Engineer: The target is the anti-sigma F factor antagonist from unclassified Eubacteriales.

Target sequence: MKLVYKCIGKNMVVKFIGEIDHHQSKTVREEIDSVIYNDNIKNIIFDFSNVDFMDSSGIGMILGRYKKVEDKDGKIFLVNVRGNLDDIFKISGLYSVAQKYNTVSEALEVV

Starting minibinder: HVTVHIDPGETIDEIFEKIRAALAEIAIRALAALRRIGERIKGNTELERRLNETFQAIARLNAEILKELFRLRDEAKAAEAANQ

Modelled complex:
């Protein structure tokens, strides 16, 4: 699994390549948290176009980022969520705290 | 309701994360089980509809539980801080 990102103002667009599992969640958390701090990120847009599955660790990684940006009224956006991953996010309750959009561009329009 | 255990030496955040993770794991396993049942009954439109209704009910329940869990965690942290 690889992490690709870019920053647009106070918005971080994060793209995952591969599955996020227990062993990779810590590294992903640390990398994203470093960018949030260094670039004063307010909103995070997670792009799942290349992700088909996520376990409890991955869900926790997203929720931890929600809590990190919540204090400054930041939002978590989940984009390009398809098939199995959409069902996982729904049944786990993730959509109660994060906003689903179809594309990165749509998420960027509301930030 | 969820009972919070703050022993042995864990923070309130760590305890609530364990509860949240367990709920997510159960939900993901429930999804897998519903899909396995769905494959075995493929073509039975009525049972497929009922499986989908069950999925939606679990999703709504877990969304409610997650939001309540965050509220309880925040309240527990505030109560702990007030005791210092």
């Amino acid at each position: 699994m690889k992490l690709v990102y870019k920053c647009i103002g106070k918005n971080m667009v994060v793209k995952f390549i591969g599955e996020i599992d227990h062993h990779q969640s810590k590294t992903v958390r640390e990398e994203i948290d470093s960018v949030i701090y260094n670039d004063n990120i307010k909103n995070i847009i997670f792009d799942f176009s290349n992700v088909d599955f996520m376990d409890s660790s991955g869900i926790g990684m997203i929720l931890g980022r929600y809590k990190k940006v919540e204090d400054k009224d930041g939002k978590i956006f989940l984009v390009n969520v398809r098939g199995n991953l959409d069902d996982i996010f729904k049944i786990s309750g993730l959509y109660s705290v994060a906003q689903k959009y179809n594309t990165v561009s749509e998420a960027l329009e509301v930030v | 309701h969820v009972t919070v255990h703050i022993d042995p030496g864990e923070t309130i955040d760590e305890i609530f994360e364990k509860i949240r993770a367990a709920l997510a794991e159960i939900a993901i396993r429930a999804l897998a089980a519903l899909r396995r049942i769905g494959e075995r009954i493929k073509g039975n439109t009525e049972l497929e509809r009922r499986l989908n209704e069950t999925f939606q009910a679990i999703a709504r329940l877990n969304a409610e539980i997650l939001k309540e869990l965050f509220r309880l965690r925040d309240e527990a942290k505030a109560a702990e801080a007030a005791n210092q």

Analyst: All structures and affinity changes here are computed, with no binding experiment behind them.

Engineer: What does D74I do in the binder's second helix?

Analyst: Predicted affinity falls sharply. Asp74 forms a salt bridge with the target's Lys67, whereas isoleucine is uncharged and only grazes that lysine. The binder's Arg73 also stops sitting close to the like charge of Lys67, but any relief seems too small to make up for the lost bridge.

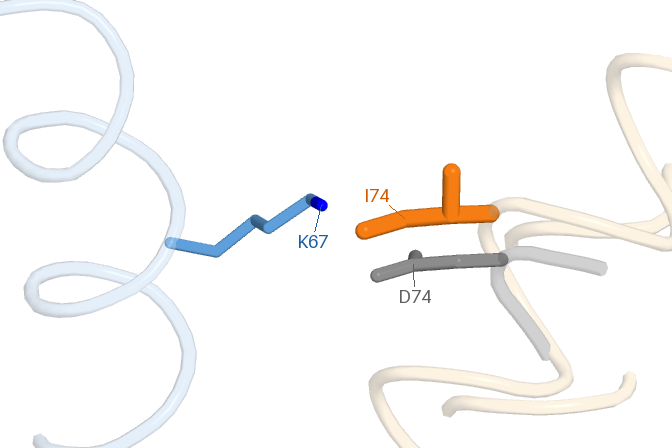
D74I beside the target's Lys67, with the old side chain gray, the new one orange and target residues blue. The close-ups each come from a single predicted structure, whose polar contacts are dashed; some don't hold up in repeat predictions, and the text doesn't count them.

Engineer: How about R35Q, in the first helix?

Analyst: It brings a large fall in predicted affinity. Arg35 lies against the target's Asn84 and Asp87, hydrogen bonding to the former and forming a salt bridge with the latter. The mutant cannot be placed reliably on the target. Glutamine can still make hydrogen bonds, so the missing charge or shorter reach may be responsible.

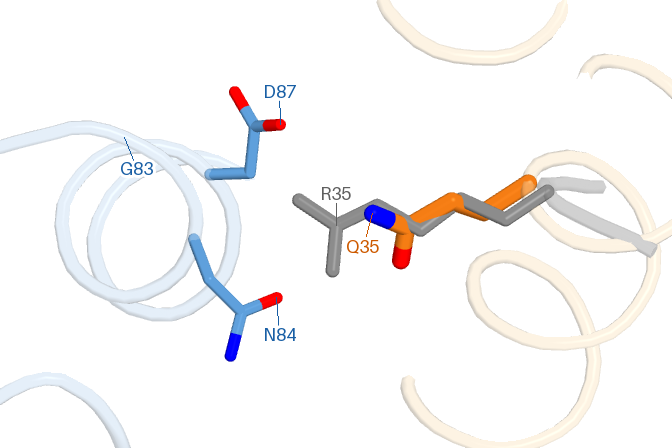
R35Q laid onto the template's pose, near the target's Gly83, Asn84 and Asp87.

Engineer: What happens with L66W in the second helix?

Analyst: Predicted affinity drops steeply. Leu66 rests against the target's Leu63. Tryptophan keeps that contact, reaches Gly93 and hydrogen bonds to the backbone of Ser92. Elsewhere, however, the binder's Arg20 and Ala21 lose their hydrogen bonds to the target's Ser56, and the binder's Lys67 leaves the target's Ser96. The bulky ring may win local contacts at the expense of the overall fit.

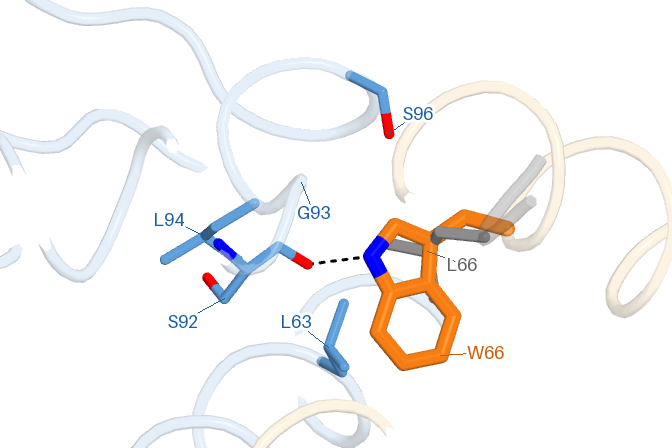
L66W among the target's Leu63, Ser92, Gly93, Leu94 and Ser96.

Engineer: And A27Y, in the first helix?

Analyst: Here predicted affinity falls a long way. Ala27 sets its methyl group against the target's Ile91, while the tyrosine mutant has no dependable modelled arrangement. A space that suits alanine probably cannot hold an aromatic ring.

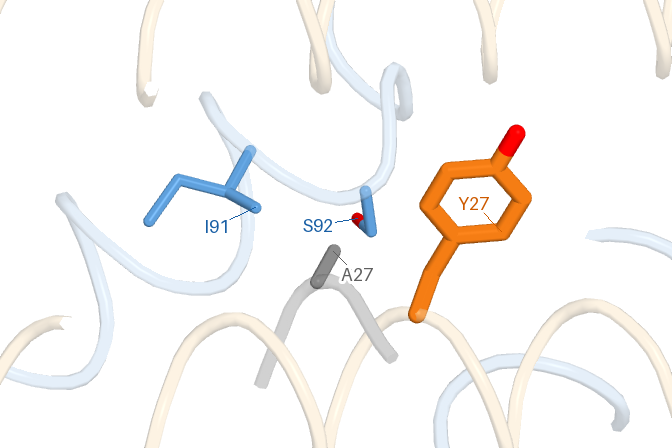
A27Y next to the target's Ile91 and Ser92.

Engineer: What does R35M give?

Analyst: A steep fall in predicted affinity, with no trustworthy placement on the target. Methionine is long and flexible, but it cannot reproduce arginine's salt bridge to the target's Asp87 or donate its hydrogen bond to Asn84. A long nonpolar chain appears insufficient here.

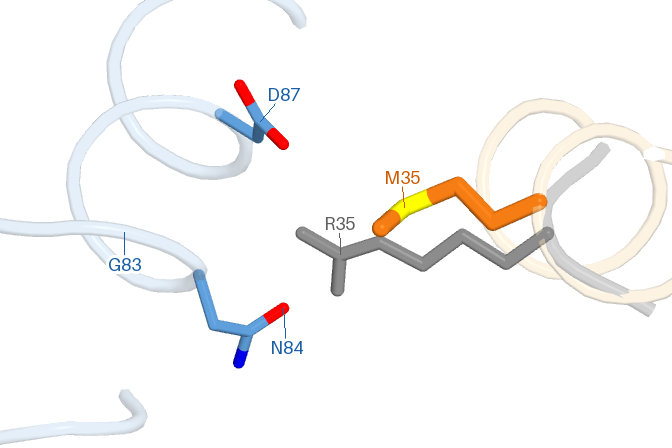
R35M overlaid on the template's pose, with the target's Gly83, Asn84 and Asp87.

Engineer: How does R35Y compare with the template?

Analyst: Its predicted affinity falls heavily, and the binding geometry is again uncertain. Tyrosine offers bulk and a hydroxyl, but no charge to pair with the target's Asp87. Glutamine, methionine and tyrosine all lack arginine's positively charged tip, which suggests that this group matters.

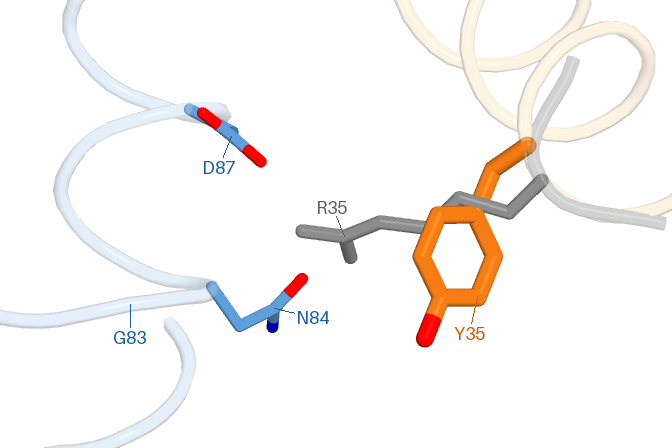
R35Y set onto the template's pose, beside the target's Gly83, Asn84 and Asp87.

Engineer: What about N62F in the second helix?

Analyst: Predicted affinity falls markedly. Asn62 hydrogen bonds to the backbone of the target's Ile91. Phenylalanine is larger and has no polar group to offer that backbone, and either property could be at fault. The mutant's position is too uncertain to read new contacts from it.

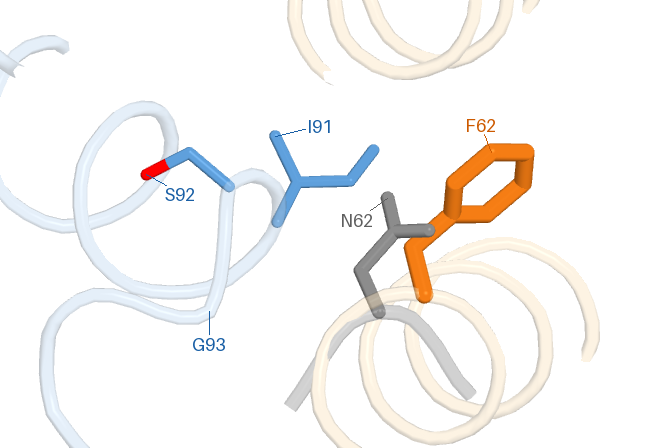
N62F superimposed on the template's pose, near the target's Ile91, Ser92 and Gly93.

Engineer: What comes of L23N in the first helix?

Analyst: Predicted affinity rises, and this mutant becomes the template. Neither leucine nor asparagine at this position keeps up a contact with the target, so the contacts do not explain the gain. An indirect effect on how the helix sits is possible.

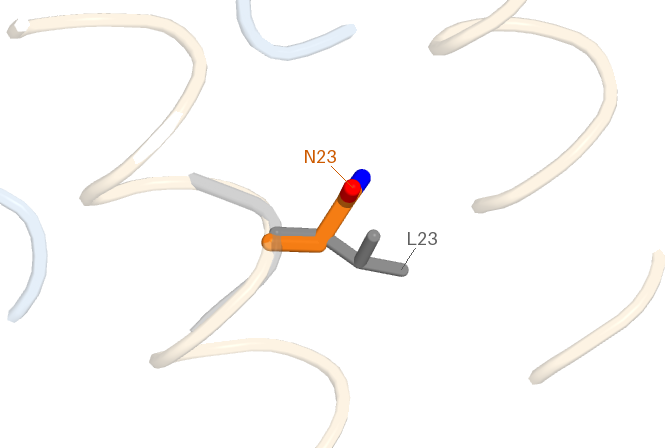
L23N on the binder, with no target residue near enough to be drawn.

Engineer: With Asn23 in place, what does A63L do in the second helix?

Analyst: The substitution causes a large fall in predicted affinity. The binder's Ala63 only brushes the target's Gly93 and Ser96, and with leucine no convincing complex emerges. A light contact need not mean spare room, and the larger side chain may crowd the loop around Gly93.

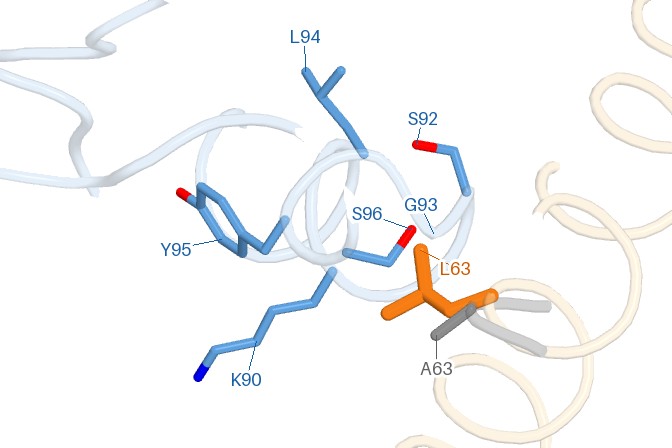
A63L laid onto the template's pose, near the target's Ser92, Gly93, Leu94 and Ser96.

Engineer: And E17F, in the first helix?

Analyst: Predicted affinity stays about level, so Glu17 remains. The glutamate skims the target's Gly60, whereas phenylalanine lies against both Gly60 and Arg29. The binder's Ala24 and Ala27 gain contact with the target's Ile59 and Ser92, respectively, and its Glu25 hydrogen bonds to Ser56. In exchange, the binder's Arg20 loses its hydrogen bond to Ser56, its Arg35 rests less on Asn84, and its Lys67 leaves Ser96. Gains and losses seem to cancel.

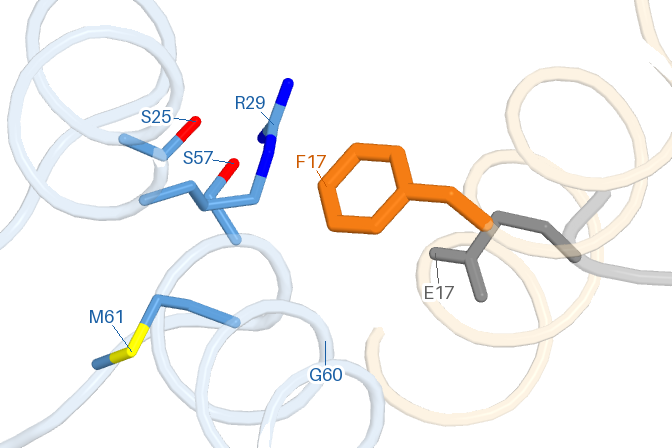
E17F with the target's Ser25, Arg29, Ser57, Gly60 and Met61.

Engineer: How does F55L fare in the second helix?

Analyst: Predicted affinity falls. Phe55 spreads across the target's Asp87, Lys90 and Ile91, but leucine scarcely reaches Ile91. The binder's Ile28 also loses contact with the target's Phe53. Both side chains are hydrophobic, so the ring's breadth is probably what suits this patch.

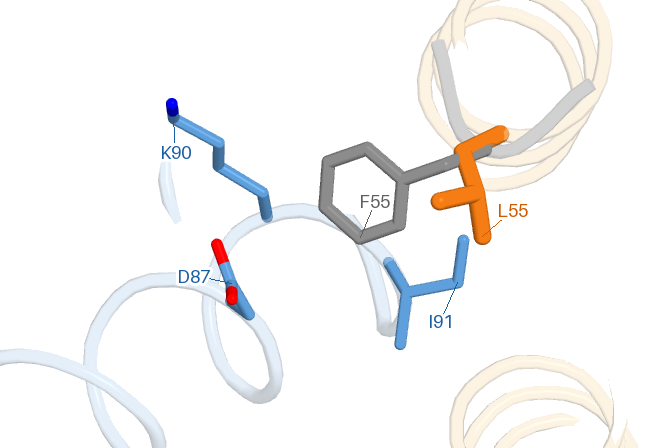
F55L facing the target's Asp87, Lys90 and Ile91.

Engineer: What is the effect of R73Q, also in the second helix?

Analyst: It gives a rise in predicted affinity and joins L23N in the template. Arg73 leans on the target's Lys67, bringing positive charges together. Glutamine keeps the contact without the repulsion, a plausible reason for the gain.

Other changes may contribute. The binder's Glu17 now forms salt bridges with the target's Arg29 and Arg65 and settles against Gly60. Meanwhile, the binder's Arg20 loses its hydrogen bond to Ser56, its Ile28 leaves Phe53, and its Arg35 no longer lies against Asn84.

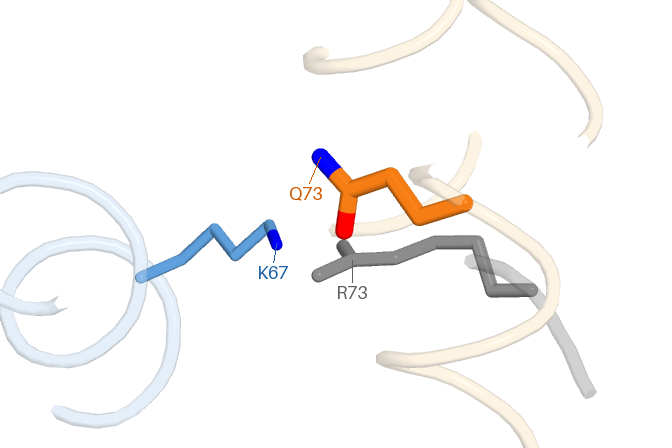
R73Q beside the target's Lys67.

Engineer: On that template, what does N62H do?

Analyst: Predicted affinity hardly moves, and Asn62 stays. Histidine keeps asparagine's contact with the target's Ser92 but gives up the hydrogen bond to the Ile91 backbone, while the binder's Ala59 gains contact with Ile91. That bond therefore looks replaceable. Histidine may be tolerated where phenylalanine is not because it is smaller and polar, although those mutants come from different templates.

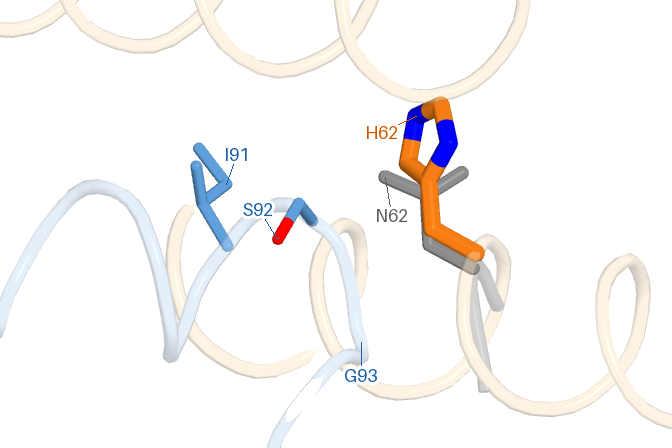
N62H near the target's Ile91, Ser92 and Gly93.

Engineer: What about A27L?

Analyst: There is a clear fall in predicted affinity. In this template Ala27 touches the target's Ile91 and Ser92, while leucine retains only Ile91. The binder's Asn62 trades its close fit against Ser92 for a hydrogen bond to that residue's backbone. The binder's Arg35 regains packing with the target's Asn84, and its Asp74 moves away from the like-charged Glu70, but these do not compensate. The added bulk probably disturbs the fit around Ser92.

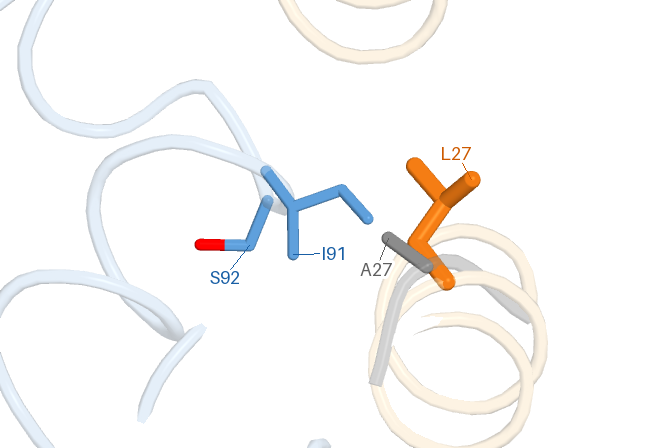
A27L against the target's Ile91 and Ser92.

Engineer: And A27I?

Analyst: Predicted affinity falls sharply. Isoleucine likewise keeps the target's Ile91 and loses Ser92, and the binder's Asn62 again gains a hydrogen bond to the Ser92 backbone. The contacts do not show why it fares worse than leucine, though branching close to the backbone can be awkward in a helix. With tyrosine, these results suggest that position 27 needs to stay small.

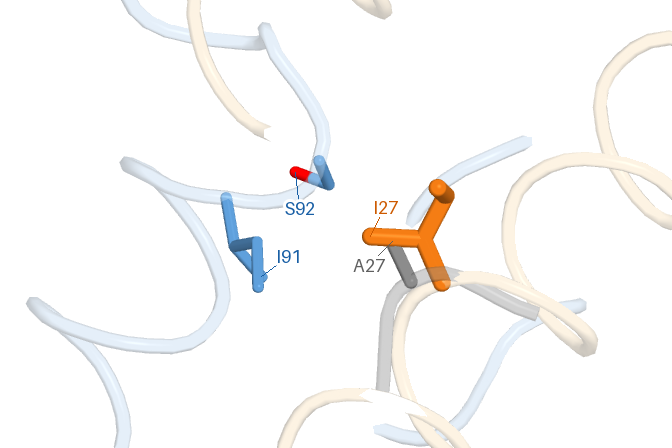
A27I alongside the target's Ile91 and Ser92.

Engineer: What does A30E change in the first helix?

Analyst: Predicted affinity is essentially unchanged, so the template keeps Ala30. Alanine and glutamate each make only glancing contact with the target's Ile91, and the binder's Glu17 slips off the target's Gly60. Position 30 seems peripheral enough to accept a charge without benefiting from it.

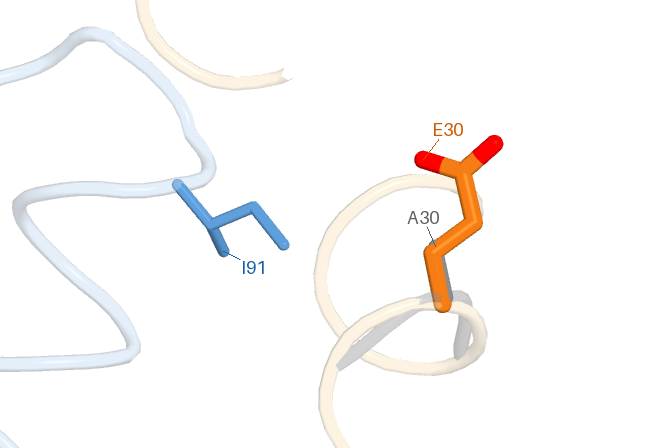
A30E near the target's Ile91.

Engineer: How does A24L, in the same helix, turn out?

Analyst: Predicted affinity holds about steady, and the substitution is not carried forward. Ala24 touches the target's Ser56 and Ile59, and leucine extends that to Leu63 and Ser92. The binder's Lys67 and Phe70 also pick up the target's Ser96 and Val97, respectively. However, the binder's Glu17 loses its salt bridges to Arg29 and Arg65 and its contact with Gly60. The extra packing appears to be offset by those losses.

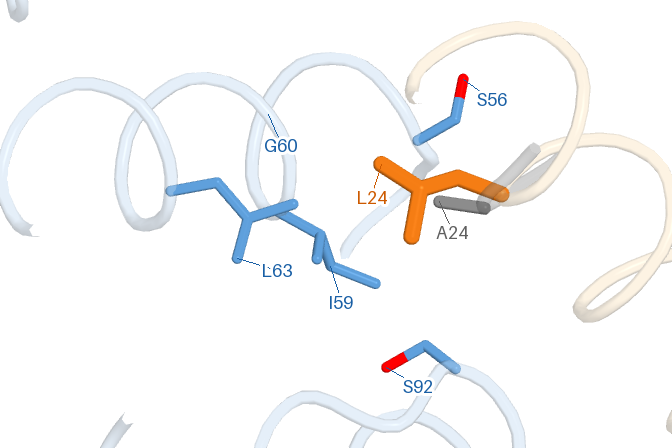
A24L among the target's Ser56, Ile59, Gly60, Leu63 and Ser92.

Engineer: Which design is best overall?

Analyst: The template carrying L23N and R73Q. Its predicted affinity is higher than the starting design's, and its interface is modelled with confidence.

Final minibinder: HVTVHIDPGETIDEIFEKIRAANAEIAIRALAALRRIGERIKGNTELERRLNETFQAIARLNAEILKELFRLQDEAKAAEAANQ

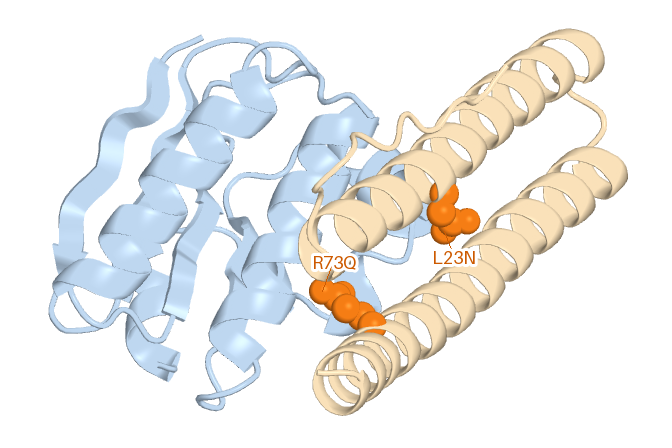
The whole final complex, with the target pale blue, the binder pale orange and the side chains that differ from the start as orange spheres.

Engineer: What does this target want from a binder?

Analyst: The predictions favor a close hydrophobic fit flanked by complementary charges. The binder's Ala27, Ile28, Leu31, Phe55 and Ile58 cover the target's surface around Ile88 and Ile91, while the binder's Leu66 and Phe70 meet the target's Leu63. Of these, the substitutions support a small side chain at 27, a broad aromatic ring at 55, and leucine over tryptophan at 66.

For the polar contacts, the predictions favor arginine at binder position 35 facing the target's Asp87 and Asn84, and aspartate at 74 with neutral glutamine at 73 facing the target's Lys67. Binder position 62 accepts asparagine or histidine, and 23 prefers asparagine to leucine for reasons that remain unclear. Positions 17, 24 and 30 tolerate the substitutions tried without a gain.

They argue against extra bulk at binder positions 27, 63 and 66, phenylalanine at 62, removing the charge at 35 or 74, and placing a positive charge beside the target's Lys67.